# Fitting a minibinder to a plant Kelch repeat protein

A surface of beta strands poses a mixed chemical problem: its oily side chains need cover from water, while its free backbone groups need hydrogen bond partners. Here a 90-residue minibinder faced such a site on a Kelch repeat-containing protein from flowering plants (Mesangiospermae).

Target sequence: MFRKCIYLFVQVQYGDVYMLDEGNKWKQLPPMPLPNSHIEFAWVLVNNSIIVVGGTTMKHPITKKMILVGDVFRFNLDSLRWSVIGRMPFRIKTTLAAFWNGWLYFTSGQRDRGPHDPSPRKVVGSIYRTKLSLT

Starting binder: QNFEFDFDSLSFEEAMAIFQIFLQKFIFFLESKGIPFNIDINDPNFLDELLKFFKDLKKIDFDDEDRDFFELFLDFFESFMRFMKKKKKQ

Folding the sequences together gives this model.
């Protein structure tokens, strides 16, 4: 049997990754390459991969401000390996992600304050899309 | 490549597909909090019933993190409703 189970939902807790399978059982997967939070709906399942957009990797030890990332992460369910496959035009936390017809969409959430300040500012009000190539 | 665009740039097919994906995630969120989702998506009044439901959900005292996710869906849903209103007039 070479076909993997199709997983319906993904949850990430401090970089630890869990996937709900078709039998309503949570399976633990290899962790993300960095601590990550505020990505509860910032993922999609596509072409046997989990794609995760952005997140909060840590708080600054002195200022206590959140430090956001803007990476597009891929977990390949065949190889069981994480990689970075792209980068957003800004860092973001708490975004909604969807994949449809070759496009990755995301909207809402809080983006960074610019290239030099990874801490969050007010809500993103636009919808964004980018072409996602996994082949 | 320009990443930002308005909801008005979405085709009807595109908007419906994205809405259904986000709705499924929202239903999962609600169920994880013990809040059932009982609105029939085939009901001609679905969007009106969903609006009433969201008003009721605003009364729930979510913790800060859960409130952030709820507000995220509310912002998206309101944008979607404005989009649907414009498309019905055309």
């Amino acid at each position: 049997m070479f076909r993997k189970c199709i997983y319906l939902f993904v949850q990430v807790q401090y970089g630890d990754v869990y996937m709900l399978d078709e039998g309503n059982k949570w399976k633990q997967l290899p962790p993300m390459p960095l601590p990550n939070s505020h990505i509860e709906f910032a993922w999609v399942l596509v072409n046997n991969s989990i794609i995760v957009v952005g997140g909060t990797t840590m708080k600054h030890p002195i200022t206590k401000k959140m430090i956001l990332v803007g990476d597009v992460f891929r977990f390949n369910l065949d190889s069981l390996r994480w990689s970075v496959i792209g980068r957003m035009p800004f860092r973001i936390k708490t975004t909604l992600a969807a994949f449809w017809n070759g496009w990755l969409y995301f909207t809402s959430g809080q983006r960074d304050r610019g290239p030099h300040d990874p801490s969050p500012r007010k809500v993103v009000g636009s919808i964004y899309r980018t072409k996602l190539s996994l082949t | 490549q320009n990443f930002e665009f308005d909801f008005d740039s979405l085709s009807f097919e595109e908007a419906m597909a994205i809405f259904q994906i986000f709705l499924q995630k929202f239903i999962f969120f609600l169920e994880s909090k013990g809040i059932p989702f009982n609105i029939d998506i085939n009901d001609p009044n679905f969007l009106d019933e969903l609006l009433k439901f969201f008003k009721d959900l605003k009364k729930i005292d979510f913790d800060d993190e859960d409130r952030d996710f709820f507000e995220l869906f509310l912002d998206f849903f309101e944008s979607f409703m404005r989009f649907m209103k414009k498309k019905k007039k055309q």

All structures and effects came from comparing computed models, not from measurements. Each mutant was made from the best design so far, called the reference. Edited residues belong to the binder, and the partners they touched belong to the target.

## 1. Positions 6 and 21

This mutant had valine in place of Asp6, which grazed Ile127, and alanine in place of Ile21, which rested on Ala98. Predicted affinity held steady. Val6 formed a backbone hydrogen bond with Ile127, while Ala21 hardly reached Ala98, so the effects may have cancelled.

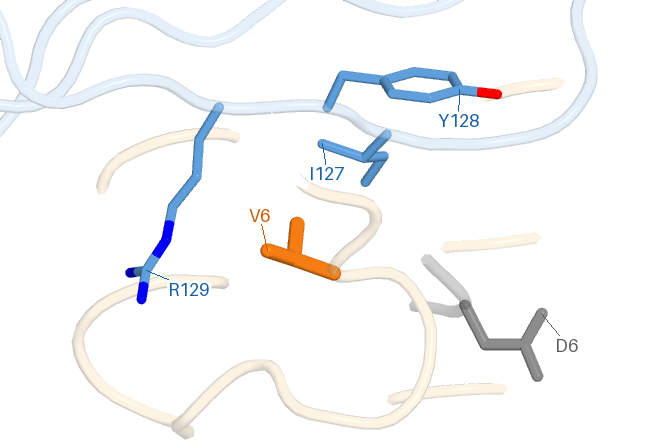
Valine (orange) in place of binder Asp6 (gray, overlaid on the new pose), with target Ile127, Tyr128 and Arg129 in blue. Each close-up shows one of several predicted models, with close polar atoms joined by dashes; a bond that most other predictions lack is treated as absent in the text.

## 2. Positions 4 and 6

Tyrosine went in place of Glu4 and arginine in place of Asp6, two loop residues that brushed Ile127. The pair was predicted to be neutral. Tyr4 met Tyr128, but binder Phe3 lost that contact, suggesting an even trade.

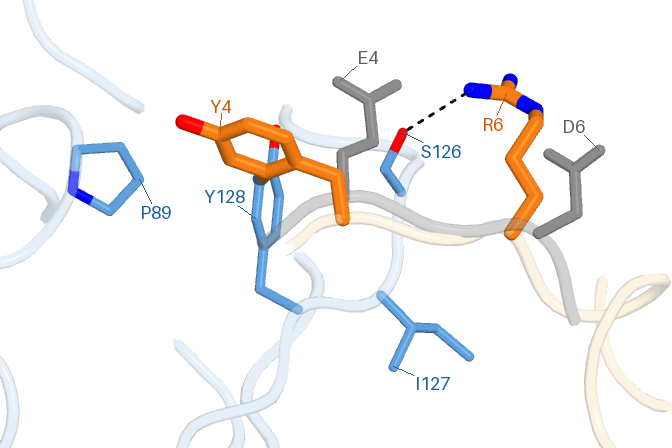
Tyrosine and arginine in place of Glu4 and Asp6, near target Ile127 and Tyr128.

## 3. Positions 3, 13, 18 and 22

The edits were tyrosine in place of Phe3, alanine in place of Glu13, proline in place of Ile18 and lysine in place of Phe22. Their original partners included Pro89, Trp100, Tyr105 and Leu96, respectively. Predicted affinity fell sharply, leaving no reliable pose. Proline may have disrupted the first helix, or lysine may have put charge on an oily patch.

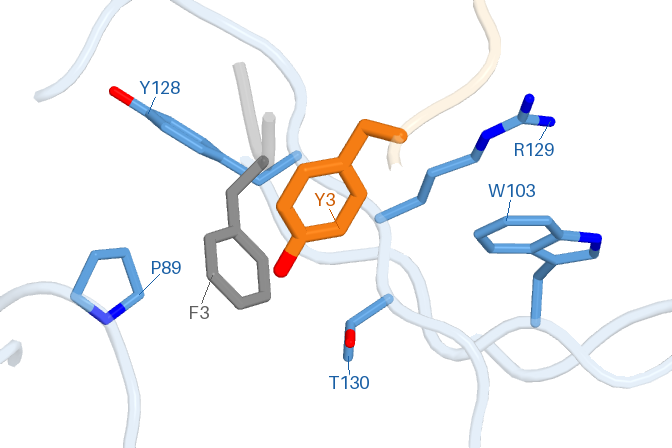
Tyrosine in place of Phe3, overlaid on the earlier pose near target Pro89 and Tyr128.

## 4. Positions 10, 13, 14 and 69

Valine in place of Leu10 and tyrosine in place of Glu13 accompanied histidine in place of Glu14, which paired with Arg129, and methionine in place of Phe69, which touched Phe41. A large predicted loss followed. Removing the salt bridge possibly contributed, but the pose was too uncertain to tell.

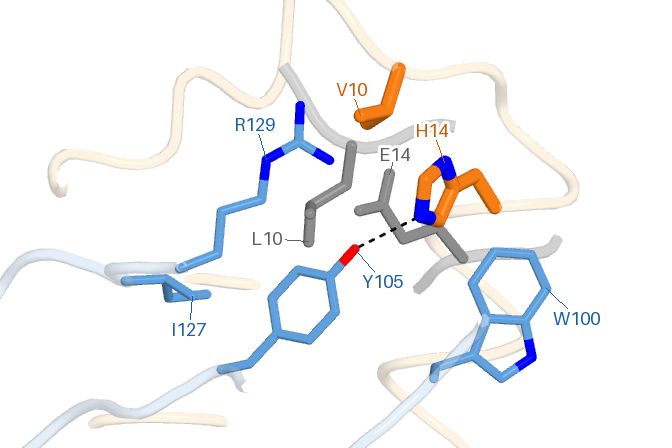
Histidine and valine in place of Glu14 and Leu10, near target Tyr105 and Arg129.

## 5. Positions 22 and 28

Leucine went in place of both Phe22, which covered Leu96 through Ala98 and Thr107, and Phe28, which touched Phe9, Leu20 and Trp26. Predicted affinity barely moved. Leu22 retained Leu96 and Ala98, while Leu28 had no stable partner, suggesting that neither ring was essential.

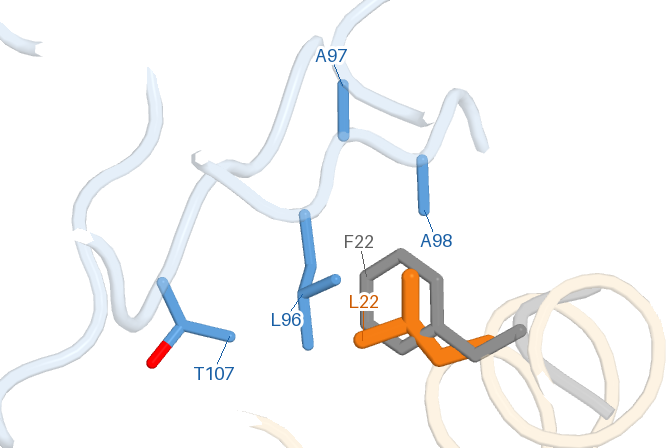
Leucine in place of Phe22, near target Leu96 and Ala98.

## 6. Positions 3, 14, 21 and 72

Tryptophan went in place of Phe3, Glu14 and Ile21, neighbours of Pro89, Arg129 and Ala98 respectively, with threonine in place of Leu72, which touched Ser108. The set was predicted to be neutral. Trp3, Trp21 and Thr72 all gained hydrogen bonds, perhaps offset by the loss of Glu14's salt bridge.

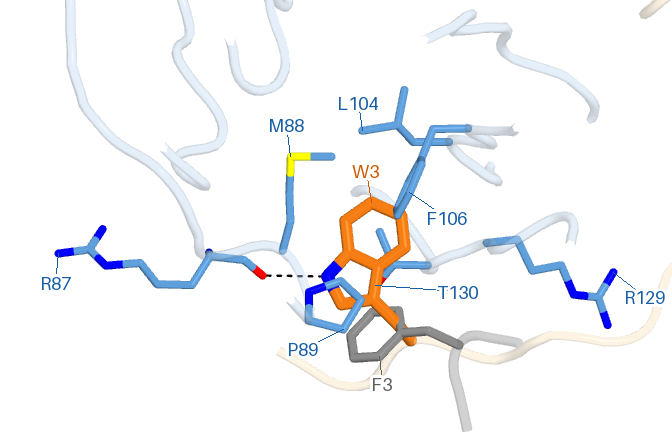
Tryptophan in place of Phe3, near target Arg87, Met88 and Phe106.

## 7. Positions 4, 13, 22 and 73

Aspartate in place of Glu13, on Trp100, and methionine in place of Phe22, on Leu96, joined edits at two marginal contacts: glutamine in place of Glu4 and isoleucine in place of Phe73. Predicted binding was similar. The binder shifted, with Met22 and Ile73 both against Leu96, which apparently accepted varied nonpolar partners.

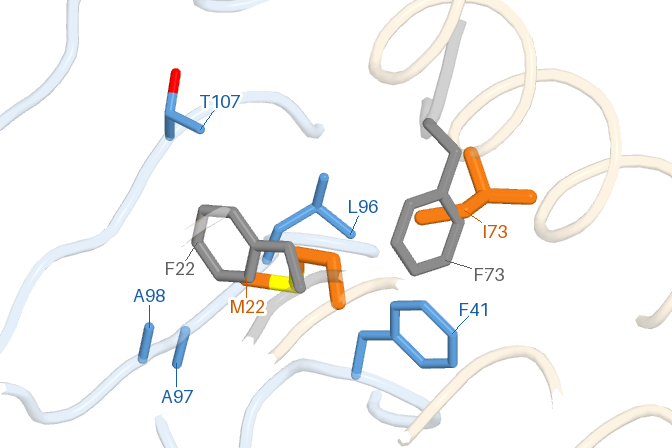
Methionine and isoleucine in place of Phe22 and Phe73, near target Phe41 and Leu96.

## 8. Positions 3 and 17

Methionine went in place of Phe3, beside Pro89, and aspartate in place of Ala17, against Trp100. This was predicted to weaken binding greatly, and no dependable pose emerged. Pressing a charge against the tryptophan ring is a plausible cause, though neither edit was tested alone.

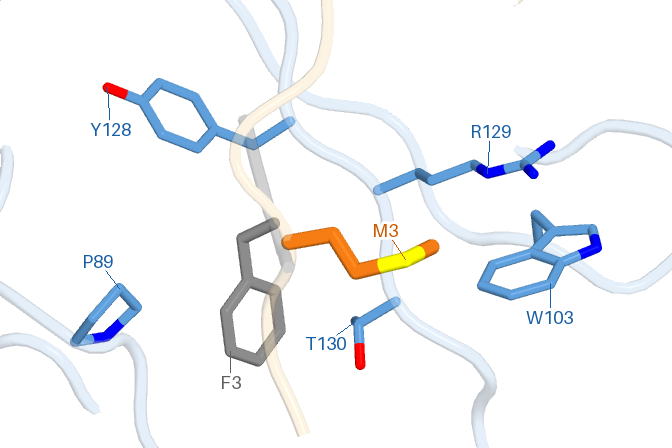
Methionine in place of Phe3, near target Pro89 and Tyr128.

## 9. Positions 3 and 13

This mutant carried leucine in place of Phe3, which touched Pro89 and Tyr128, and lysine in place of Glu13, on Trp100. Predicted affinity stayed level. The pose shifted, taking Leu3 to Val123 and Gly125. Lys13 still touched Trp100, so charge there seemed unimportant.

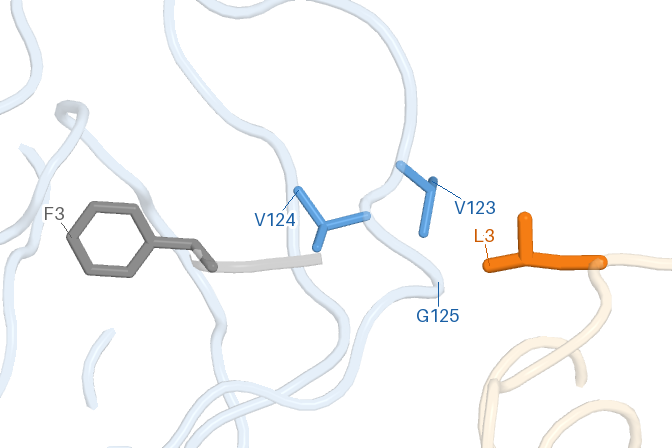
Leucine in place of Phe3, with the old binder overlaid on the new pose near target Val123 and Gly125.

## 10. Positions 7, 14, 22 and 25

Valine in place of Phe7, lysine in place of Glu14 and leucine in place of Phe22 came with phenylalanine in place of Lys25, which hydrogen bonded to the backbones of Phe41, Trp43 and Ala97. Predicted affinity decreased steeply, and the pose became uncertain. Likely reasons were the loss of those bonds and repulsion between Lys14 and target Arg129.

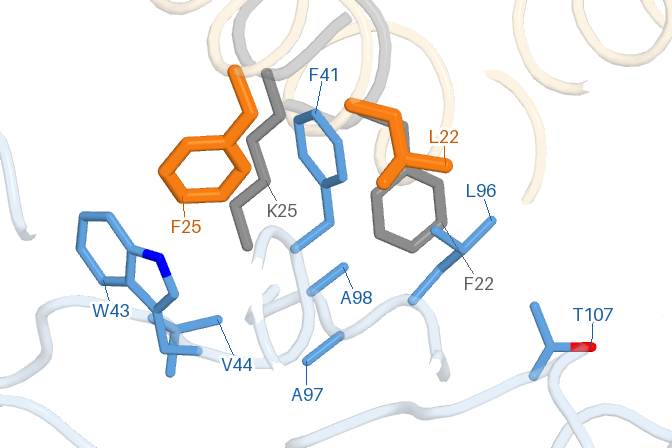
Phenylalanine and leucine in place of Lys25 and Phe22, near target Phe41, Trp43 and Ala97.

## 11. Positions 4 and 14

Aspartate went in place of both Glu4, which grazed Tyr128, and Glu14, which engaged Trp100, Tyr105 and Arg129. The shortening was predicted to be neutral. Asp14 hydrogen bonded to Trp100 instead of reaching Arg129, suggesting that the salt bridge was replaceable.

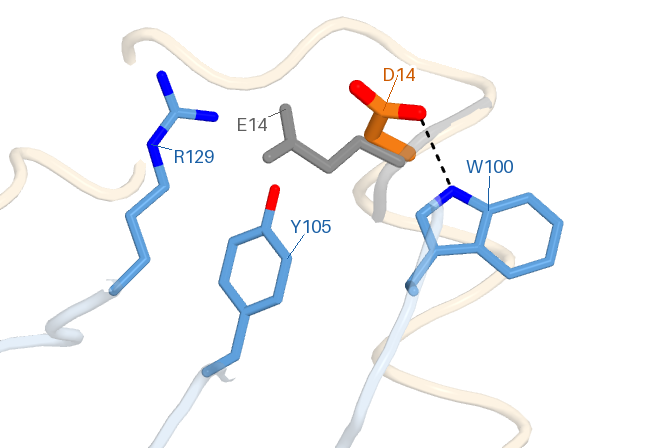
Aspartate in place of Glu14, near target Trp100, Tyr105 and Arg129.

## 12. Positions 14, 22, 24 and 28

Arginine went in place of Glu14, the partner of Arg129, tyrosine in place of both Phe22 and Phe28, and leucine in place of Gln24, which skimmed Phe9. The combination was predicted to be strongly deleterious. Without a trustworthy pose, repulsion from Arg129 or a buried hydroxyl at position 22 remained guesses.

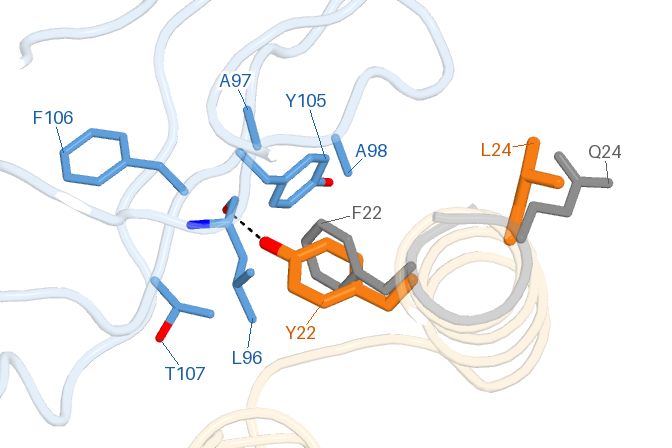
Tyrosine and leucine in place of Phe22 and Gln24, with target Leu96, Ala98 and Tyr105.

## 13. Positions 5 and 6

Serine went in place of both Phe5, which lay on Arg129 and bonded backbone to backbone with Ile127, and Asp6, which brushed Ile127. Predicted affinity rose sharply, and both serines entered the new reference.

Ser6 took over the Ile127 bond, and Ser5 settled against Tyr128. Binder Glu4 now made a backbone hydrogen bond and a salt bridge with Arg129, while Phe3 also reached Met88 and Phe106. Shedding a bulky ring and a charge may have let the loop align better with the target strand.

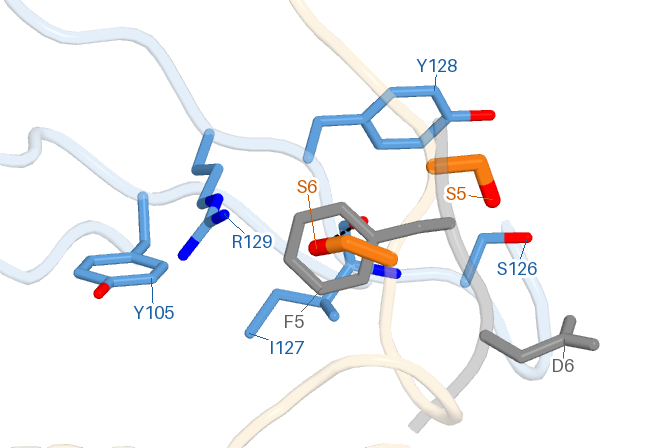
Serines in place of Phe5 and Asp6, near target Ile127, Tyr128 and Arg129.

## 14. Positions 3 and 10

Tryptophan went in place of Phe3, nestled among Met88, Pro89 and Phe106, and phenylalanine in place of Leu10, on Ile127. Predicted affinity fell. Trp3 bonded to the Arg87 backbone and Phe10 reached Tyr105 and Arg129, but binder Ile18 lost Ile127. The larger rings may have crowded their neighbours.

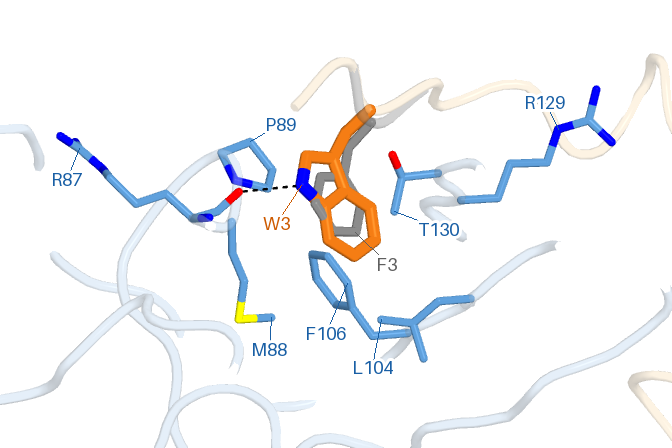
Tryptophan in place of Phe3, near target Arg87, Pro89 and Leu104.

## 15. Positions 1 and 73

The edits were aspartate in place of Gln1, on Gly86, and leucine in place of Phe73, on Phe41 and Leu96. The result was a predicted loss. Asp1 only grazed Arg87, and although Leu73 kept its partners, binder Leu72 lost Leu96 and a hydrogen bond to Ser108. Either region could have been responsible.

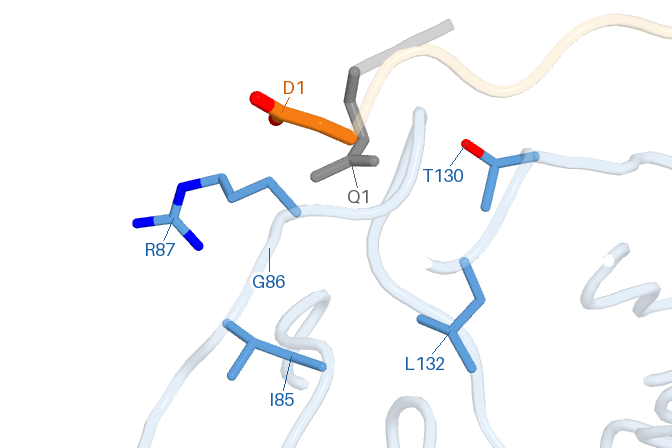
Aspartate in place of Gln1, near target Gly86 and Arg87.

## 16. Positions 4, 21, 29 and 72

This mutant had aspartate in place of Glu4, leucine in place of Ile21, tyrosine in place of Phe29 and valine in place of Leu72. The originals touched Arg129, Ala98, Phe41 and Ser108, respectively. Predicted affinity was essentially unchanged. Each replacement kept that partner, probably because the chemistry was similar.

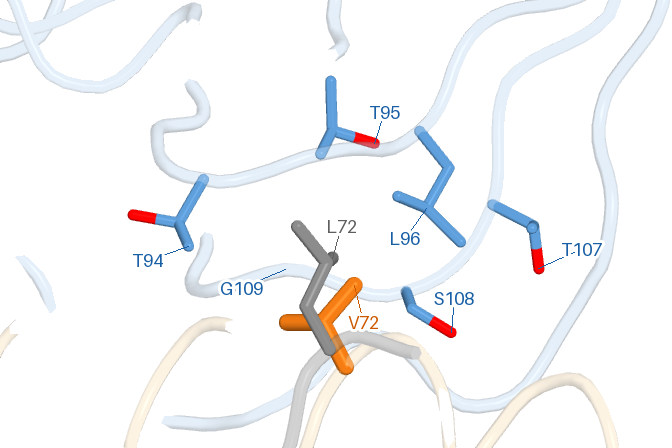
Valine in place of Leu72, near target Thr94, Leu96 and Ser108.

## 17. Positions 2, 3, 18 and 72

Glutamate went in place of Asn2, which grazed Thr130, and tryptophan in place of Phe3, by Pro89. Leucine in place of Ile18, on Tyr105, and serine in place of Leu72, on Leu96 and Ser108, completed the set. Predicted affinity increased, and all four edits joined the reference.

Glu2 gained a backbone hydrogen bond to Thr130, while Trp3 and Ser72 bonded to the backbones of Arg87 and Gly109. Leu18 kept Tyr105. The new bonds plausibly outweighed the one Ser6 lost with Ile127. Trp3 had made the same contacts in mutants 6 and 14 without a predicted gain, so it could not be credited alone.

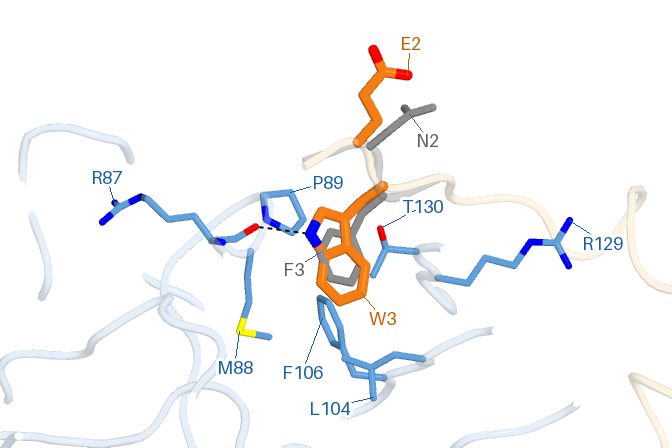
Tryptophan and glutamate in place of Phe3 and Asn2, near target Arg87, Phe106 and Thr130.

## 18. Positions 4 and 5

Aspartate went in place of Glu4, paired with Arg129, and histidine in place of Ser5, which touched Ile127 and Tyr128. The edits were predicted to be neutral. Asp4 kept both bonds to Arg129 and His5 stayed on Tyr128, apparently preserving the loop's alignment.

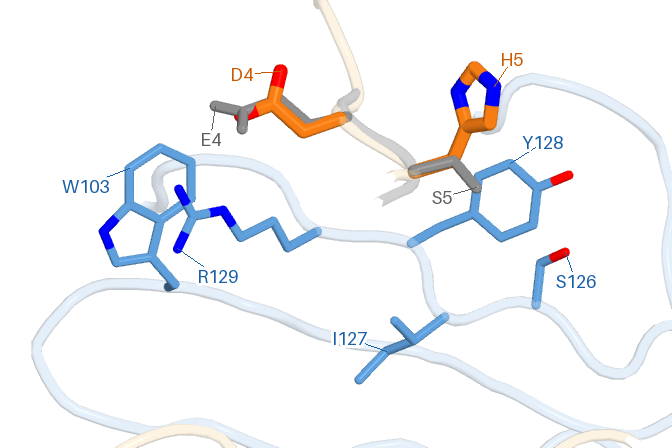
Aspartate and histidine in place of Glu4 and Ser5, near target Tyr128 and Arg129.

## What this target wants

The best design was mutant 17, a large predicted gain over the start. It carried Glu2, Trp3, Ser5, Ser6, Leu18 and Ser72.

Final binder: QEWESSFDSLSFEEAMALFQIFLQKFIFFLESKGIPFNIDINDPNFLDELLKFFKDLKKIDFDDEDRDFFESFLDFFESFMRFMKKKKKQ

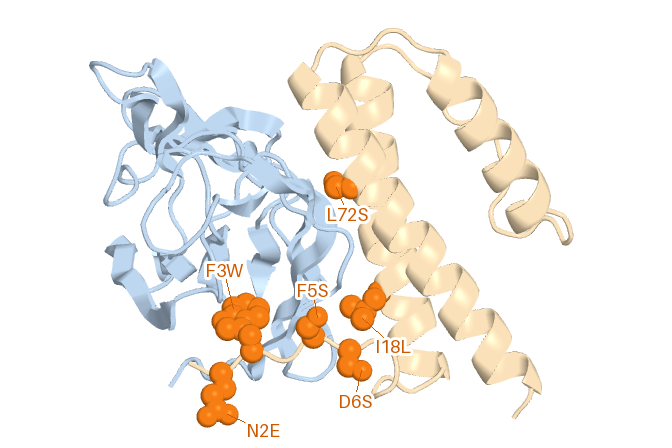
The final complex, with the target pale blue, the binder pale orange and changed side chains as orange spheres.

The predictions favored an opening loop that hydrogen bonded along target Ile127 to Thr130, with an aromatic residue at binder position 3, an acid at 4 facing Arg129, and serines at 5 and 6, though histidine also fitted at 5.

In the first helix, they favored a small Ala17 against Trp100, nonpolar side chains at 18 and 22 over Tyr105 and Leu96 to Ala98, and Lys25 donating hydrogen bonds to the target backbone. In the third helix, Phe69 and Phe73 covered Leu96, while position 72 accepted either nonpolar or small polar residues.

The edits to avoid were those suspected in the large predicted losses, although none was isolated: positive charge at 14, an acid at 17, proline at 18, charged or polar groups at 22, and removal of Lys25.